# Ranking nanobody variants against a putative pre-16S rRNA nuclease

The target, a bacterial putative pre-16S rRNA nuclease: MDIIGIDFGRKKIGVALGNSESRFAEPLQVVRYQSLEEGLEKINDVVKKIRAGKVVVGVSEGTSKKEAIEFGNQLESKFGIEVVFQDETLTTQDAQRKSIEAGIKRKTRRDMEDAYAATLILQEYLDNLQQI

The starting binder, a 120-residue nanobody (VHH): QLQLQESGPGLVKPSETLSLTCTVSGGSEGSHYGVWGWIRQPPGKGLEWIGHIFGFGTTDYNPSLENRVTISVDTSKNQFSLKLSSVTAADTAVYYCARIAVLRYEFLHRGQGTLVTVSS

The site spans strands, helices and loops. The nanobody's CDR1 lies against target Asp2 and Lys49 to Arg51. CDR2 covers the target strand from Pro27 to Gln29 and reaches the helix bearing Met112 and Tyr116. CDR3 meets that helix too, along with target Phe24 and Glu26. Numbering is sequential along each chain, rather than by an antibody scheme.

All structures and binding effects described here are predicted, not measured. Each mutant is built on and compared with the current lead, initially the starting nanobody.

## E29Y/F54G

Is the E29Y/F54G mutant predicted to hold onto the target as well as the current lead?

Prediction: No, it holds on less well.

In the lead, binder Glu29 forms a salt bridge with target Arg51, and binder Phe54 rests against target Pro27, Met112 and Tyr116. The mutant cannot be placed reliably, so its contacts are unknown. Removing the Phe54 ring plausibly leaves a hydrophobic patch uncovered, though the pair does not isolate that effect.

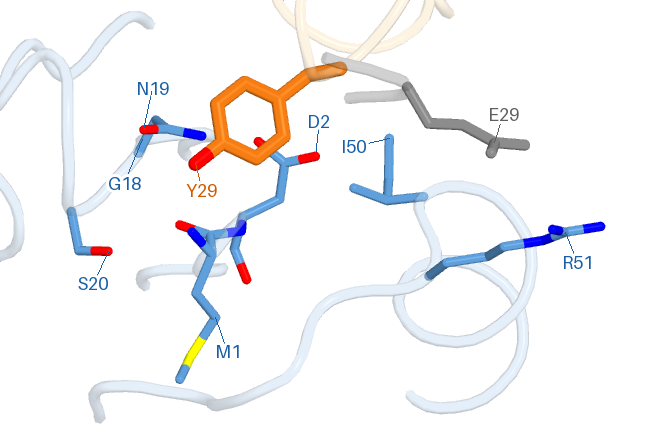
E29Y overlaid on the lead's pose near target Asp2, Ile50 and Arg51, with the old side chain gray, the new one orange and target residues blue. Only one of the repeated predictions is pictured each time, with dashes for its possible hydrogen bonds; some don't hold up in repeat predictions, and the text doesn't count them.

## F56E/L103Q

What is the expected effect of F56E/L103Q on binding?

Prediction: Unfavourable, as binding suffers.

Binder Phe56 lies across target Leu28, Gln29, Val46, Lys49 and Ile50, while binder Leu103 meets target Tyr116 and Thr119. No dependable pose emerges for the mutant. Both mutations replace hydrophobic side chains with polar ones, which are probably costlier to bury.

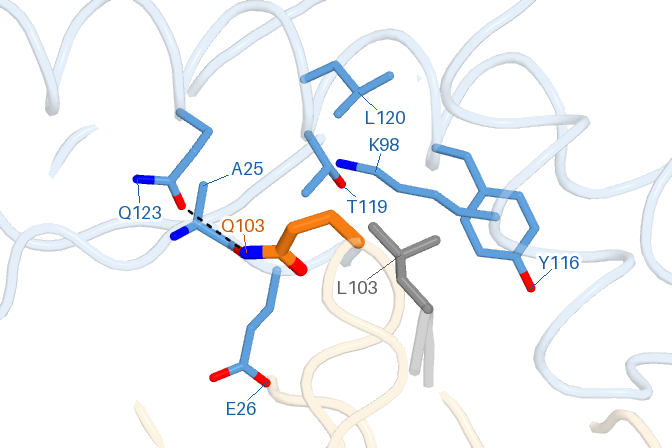
L103Q with target Tyr116, Thr119, Leu120 and Gln123.

## D60P/L103K

If D60P/L103K were the only difference from the current lead, would predicted binding remain the same?

Prediction: No, it would decrease.

Binder Asp60 touches target Thr108, and binder Leu103 leans on the target helix at Tyr116 and Thr119. The mutant's placement is uncertain. Proline may strain the backbone, and lysine brings a charge where leucine supplies nonpolar packing.

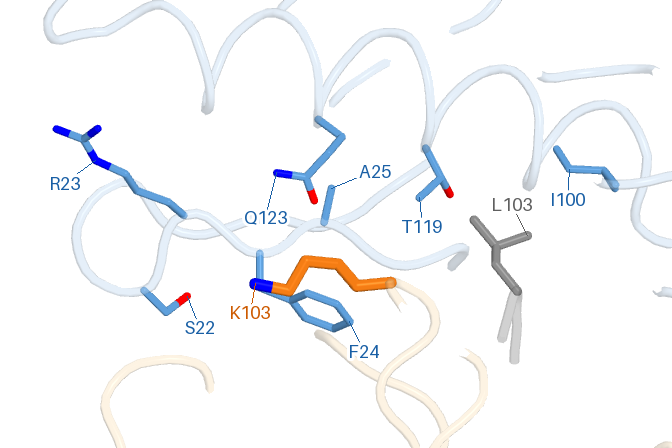
L103K overlaid on the lead's pose, with target Phe24, Thr119 and Gln123.

## Y33E/G55Q

Is the Y33E/G55Q mutant expected to grip the target as well as the current lead?

Prediction: No, its grip is weaker.

Binder Tyr33 sits against target Lys49 and Ile50, whereas binder Gly55 only grazes target Leu28. Without a trustworthy mutant pose, two explanations remain open: glutamate may not replace the aromatic surface, or CDR2 may need glycine's backbone freedom.

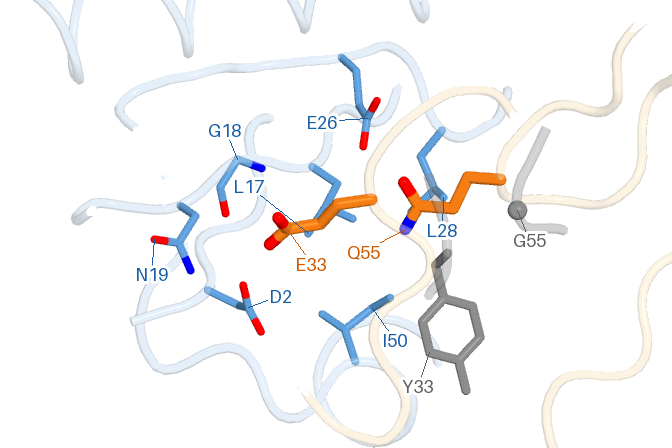
Y33E/G55Q overlaid on the lead's pose, with target Asp2, Leu17, Leu28 and Ile50.

## G30D/F56S

How is G30D/F56S predicted to affect binding?

Prediction: Unfavourably, with weaker binding.

The backbone of binder Gly30 hydrogen-bonds to target Asp2, so an aspartate here could meet charge repulsion. Serine is also probably too small to cover the target patch around Leu28 and Ile50 as binder Phe56 does. The modelled complex is too uncertain to confirm either idea.

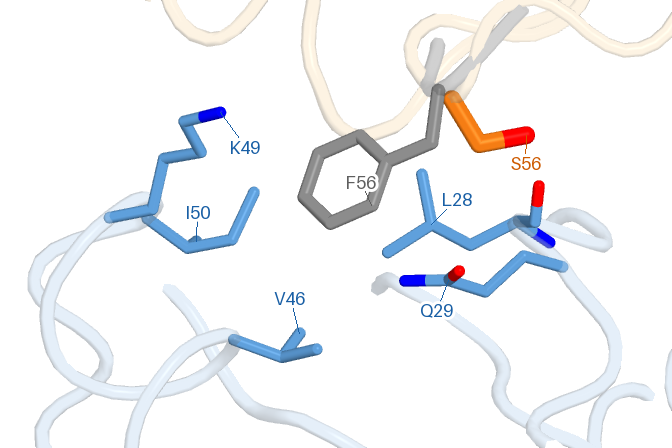
F56S overlaid on the lead's pose, with target Leu28, Val46 and Ile50.

## F56E/R99V

With F56E/R99V as the only change to the current lead, would computed binding stay the same?

Prediction: No, it would fall.

Binder Arg99 forms a salt bridge with target Glu26, which valine cannot make. Glutamate at binder position 56 also substitutes a charge for the ring beside target Leu28 and Ile50. Either loss could matter, and the mutant has no reliable pose.

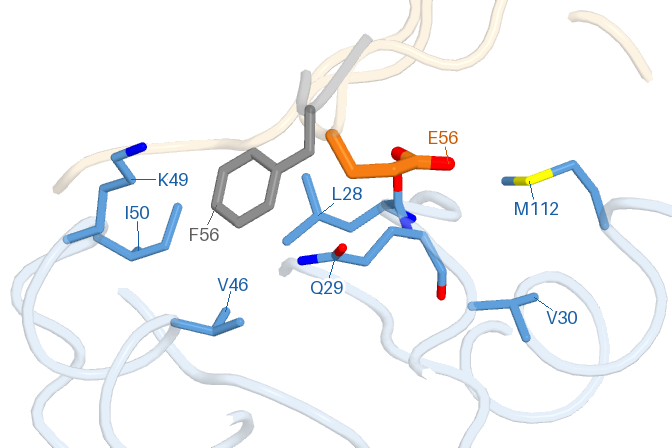
F56E overlaid on the lead's pose, with target Leu28, Gln29, Lys49 and Ile50.

## E29T/D60Y

Is the E29T/D60Y mutant predicted to hold on as well as the current lead?

Prediction: No, it holds on less well.

In the lead, binder Glu29 pairs with target Arg51 and binder Asp60 contacts target Thr108. The replacements cannot be located with confidence. Tyrosine may be too bulky at position 60, but the contacts do not settle the cause.

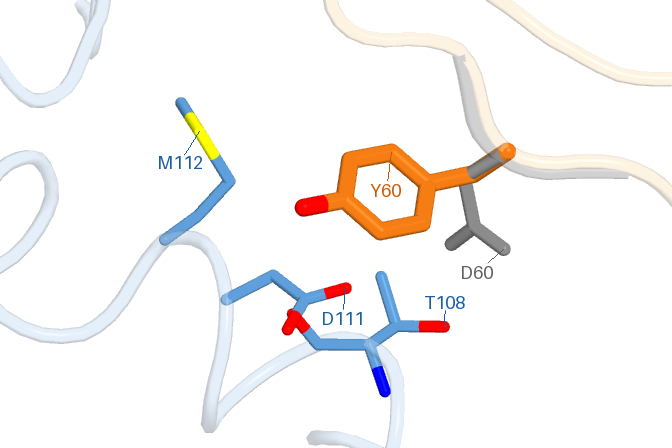
D60Y overlaid on the lead's pose, with target Thr108, Asp111 and Met112.

## F56T/D60W

What is the modelled effect of F56T/D60W on binding?

Prediction: Unfavourable, as binding weakens.

Threonine offers much less surface than binder Phe56 to the target patch around Leu28, while tryptophan adds bulk where binder Asp60 meets target Thr108. No convincing pose results. A ring added at one position apparently fails to compensate for a ring removed at another.

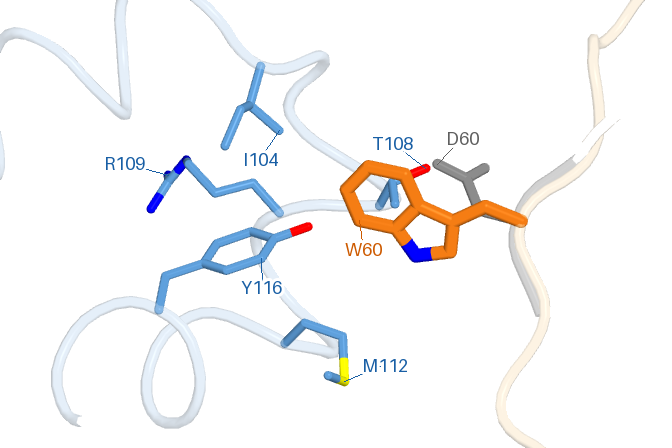
D60W overlaid on the lead's pose, with target Thr108, Met112 and Tyr116.

## G55P/F56L

If only G55P/F56L separated a mutant from the current lead, would predicted binding be unchanged?

Prediction: No, it would decrease.

Binder Gly55 brushes target Leu28, next to the broad contact made by binder Phe56. Leucine keeps hydrophobic character but lacks the flat ring, and proline restricts the loop. With the mutant's pose unresolved, leucine alone cannot be blamed.

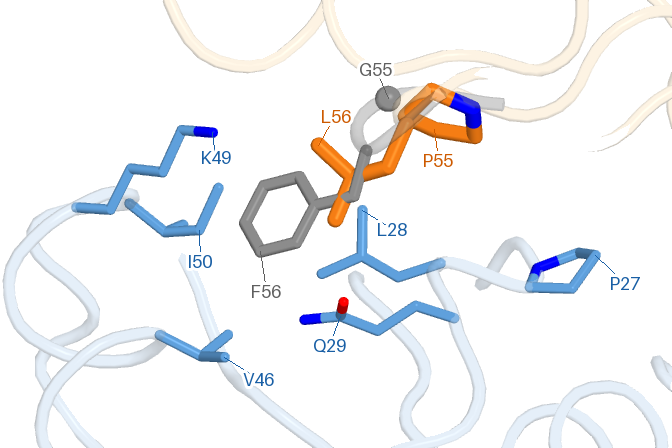
G55P/F56L with target Pro27, Leu28, Gln29 and Ile50.

## Y33Q/T58V

Is the Y33Q/T58V mutant expected to keep the current lead's hold on the target?

Prediction: No, its hold loosens.

Binder Tyr33 contacts target Lys49 and Ile50, and binder Thr58 contacts target Met112. Valine resembles threonine in shape, so losing the aromatic ring seems the likelier cost, although no secure mutant pose is available to check this.

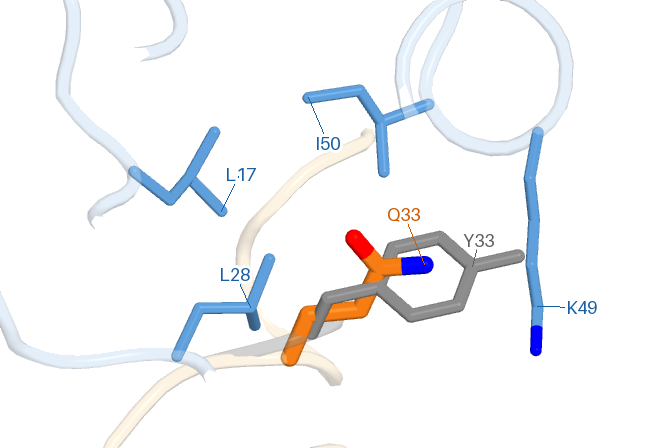
Y33Q with target Leu17, Leu28, Lys49 and Ile50.

## A101K/V102L

How is A101K/V102L expected to affect binding?

Prediction: Unfavourably, as binding suffers.

Binder Ala101 touches target Phe24, and binder Val102 nestles against target Pro27 and Tyr116. How the mutant sits is unclear. Lysine's charge may suit this surface poorly, or leucine may overfill the space that valine occupies.

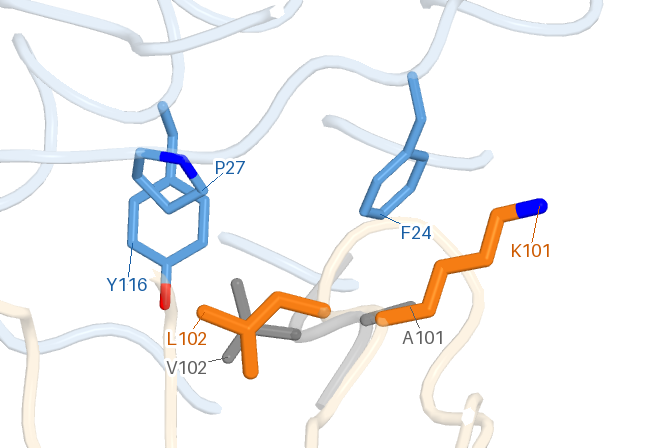
A101K/V102L with target Phe24, Pro27 and Tyr116.

## G55I/D60L

Would predicted binding remain the same if the current lead carried G55I/D60L?

Prediction: No, it would drop.

Binder Gly55 skims target Leu28, and binder Asp60 meets target Thr108. Making both hydrophobic yields no well-defined complex. Extra nonpolar surface probably helps little if it disturbs the shape of CDR2 or removes a useful polar group.

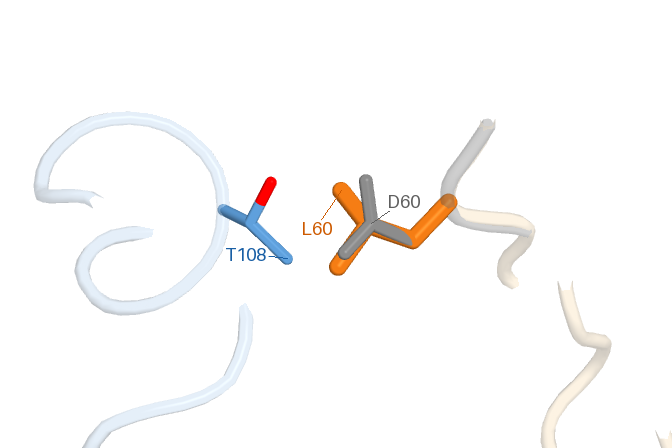
D60L overlaid on the lead's pose, with target Thr108.

## A101H/Y105G

Is the A101H/Y105G mutant predicted to hold onto the target as well as the current lead?

Prediction: Yes, and even better.

Binder His101 keeps alanine's contact with target Phe24, and its ring may cover that aromatic side chain more fully. Binder Tyr105 lies against target Gly103 and hydrogen-bonds to its backbone, whereas the new glycine only brushes target Arg106. Better packing at position 101 or a freer CDR3 could outweigh the lost bond, but neither mutation is tested alone. Both are carried forward in the new lead.

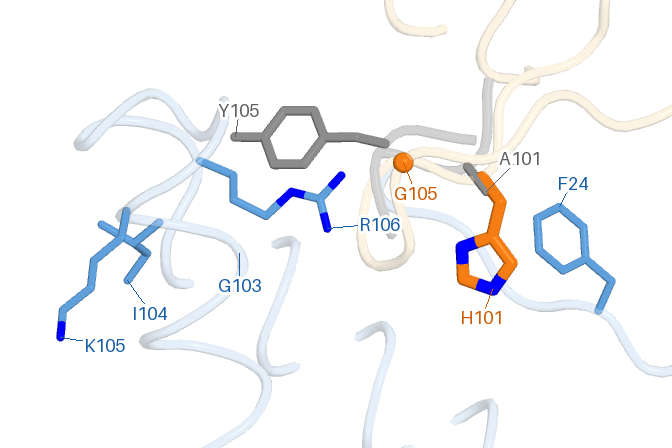
A101H/Y105G with target Phe24 and Gly103 to Arg106.

## V35T/F56D

What is the computed effect of V35T/F56D on binding?

Prediction: Strongly unfavourable, as binding suffers greatly.

In the current lead, binder Val35 touches target Pro27 and makes a backbone hydrogen bond to target Glu26. Binder Phe56 covers target Leu28, Gln29 and Lys49. The mutant finds no credible pose. Both mutations add polarity at packing positions, and the short, charged aspartate is plausibly the more disruptive. The A101H/Y105G design remains the lead.

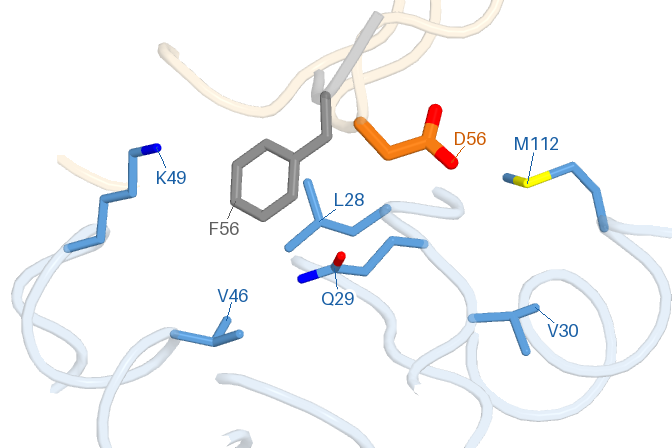
F56D overlaid on the lead's pose, with target Leu28, Gln29 and Lys49.

## E29I/L108I

If E29I/L108I were the only difference from the current lead, would predicted binding remain the same?

Prediction: No, it would increase greatly.

In this lead, binder Glu29 rests on target Arg51 without the starting salt bridge. Its replacement, Ile29, makes no consistent target contact, while binder Ile108 keeps leucine's contact with target Phe24.

The larger change is a shift in pose. Binder Ser28 and Gly30 give up their hydrogen bonds to target Asp2. Binder Tyr33 leaves target Lys49, hydrogen-bonds to target Asp2 and settles against target Leu17, while binder His32 gains contact with target Ile50. The benefit may come from this reseating of CDR1, although it cannot be assigned to either mutation. Both are kept.

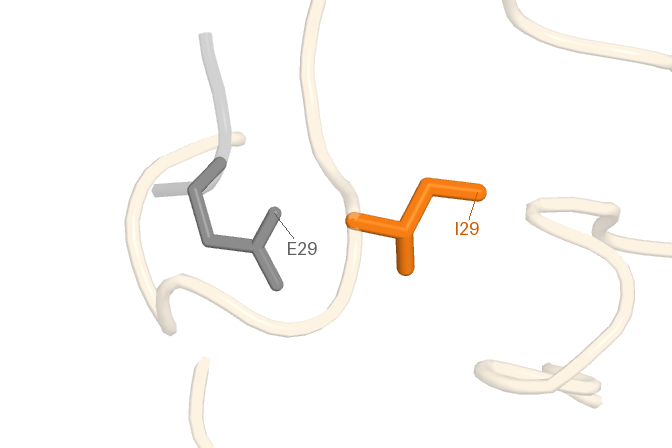
E29I in close-up, with no target residue near enough to be drawn.

## The highest-ranked design

The best design overall carries E29I/A101H/Y105G/L108I: QLQLQESGPGLVKPSETLSLTCTVSGGSIGSHYGVWGWIRQPPGKGLEWIGHIFGFGTTDYNPSLENRVTISVDTSKNQFSLKLSSVTAADTAVYYCARIHVLRGEFIHRGQGTLVTVSS

It is predicted to bind far better than the starting nanobody, with moderate confidence in the modelled interface.

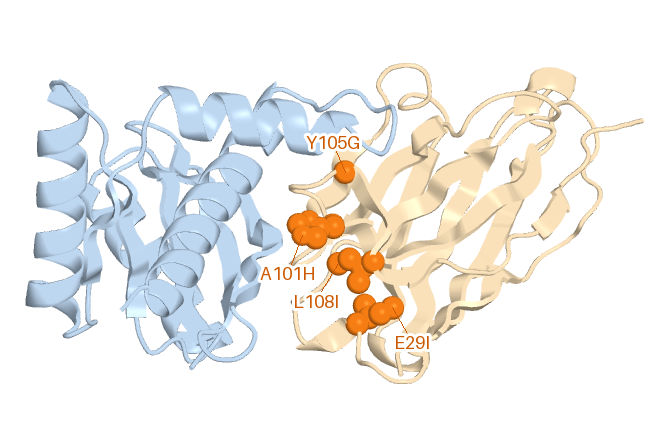
The whole final complex, with the target pale blue, the binder pale orange and side chains that differ from the start shown as orange spheres.

## What this target wants from a binder

The predictions favour aromatic side chains over the target's nonpolar patches. In the final model, binder Phe54 covers target Pro27, Leu28, Ala115 and Tyr116, and binder Phe56 covers target Leu28, Gln29, Lys49 and Ile50. Binder Tyr33 combines packing against target Leu17 with hydrogen bonds to target Asp2 and the Gly18 backbone.

In CDR3, they favour hydrophobic Val102 against target Pro27 and Tyr116, and binder Leu103 against target Thr119, Leu120 and Gln123. The ring of binder His101 and the branched side chain of binder Ile108 both meet target Phe24.

Polar partners complete the fit. Binder Arg99 forms a salt bridge with target Glu26, and binder His52 and Asp60 hydrogen-bond to target Tyr116. By contrast, the best design does without the starting contacts of binder Glu29 and Tyr105.

The predictions argue against removing the binder's rings at positions 33, 54 and 56, making position 103 polar, or replacing Gly55, Asp60 or Arg99. Because every mutant changes two residues, these preferences are inferences, best supported at Phe56 and Asp60, where varied replacements all accompany weaker predicted binding.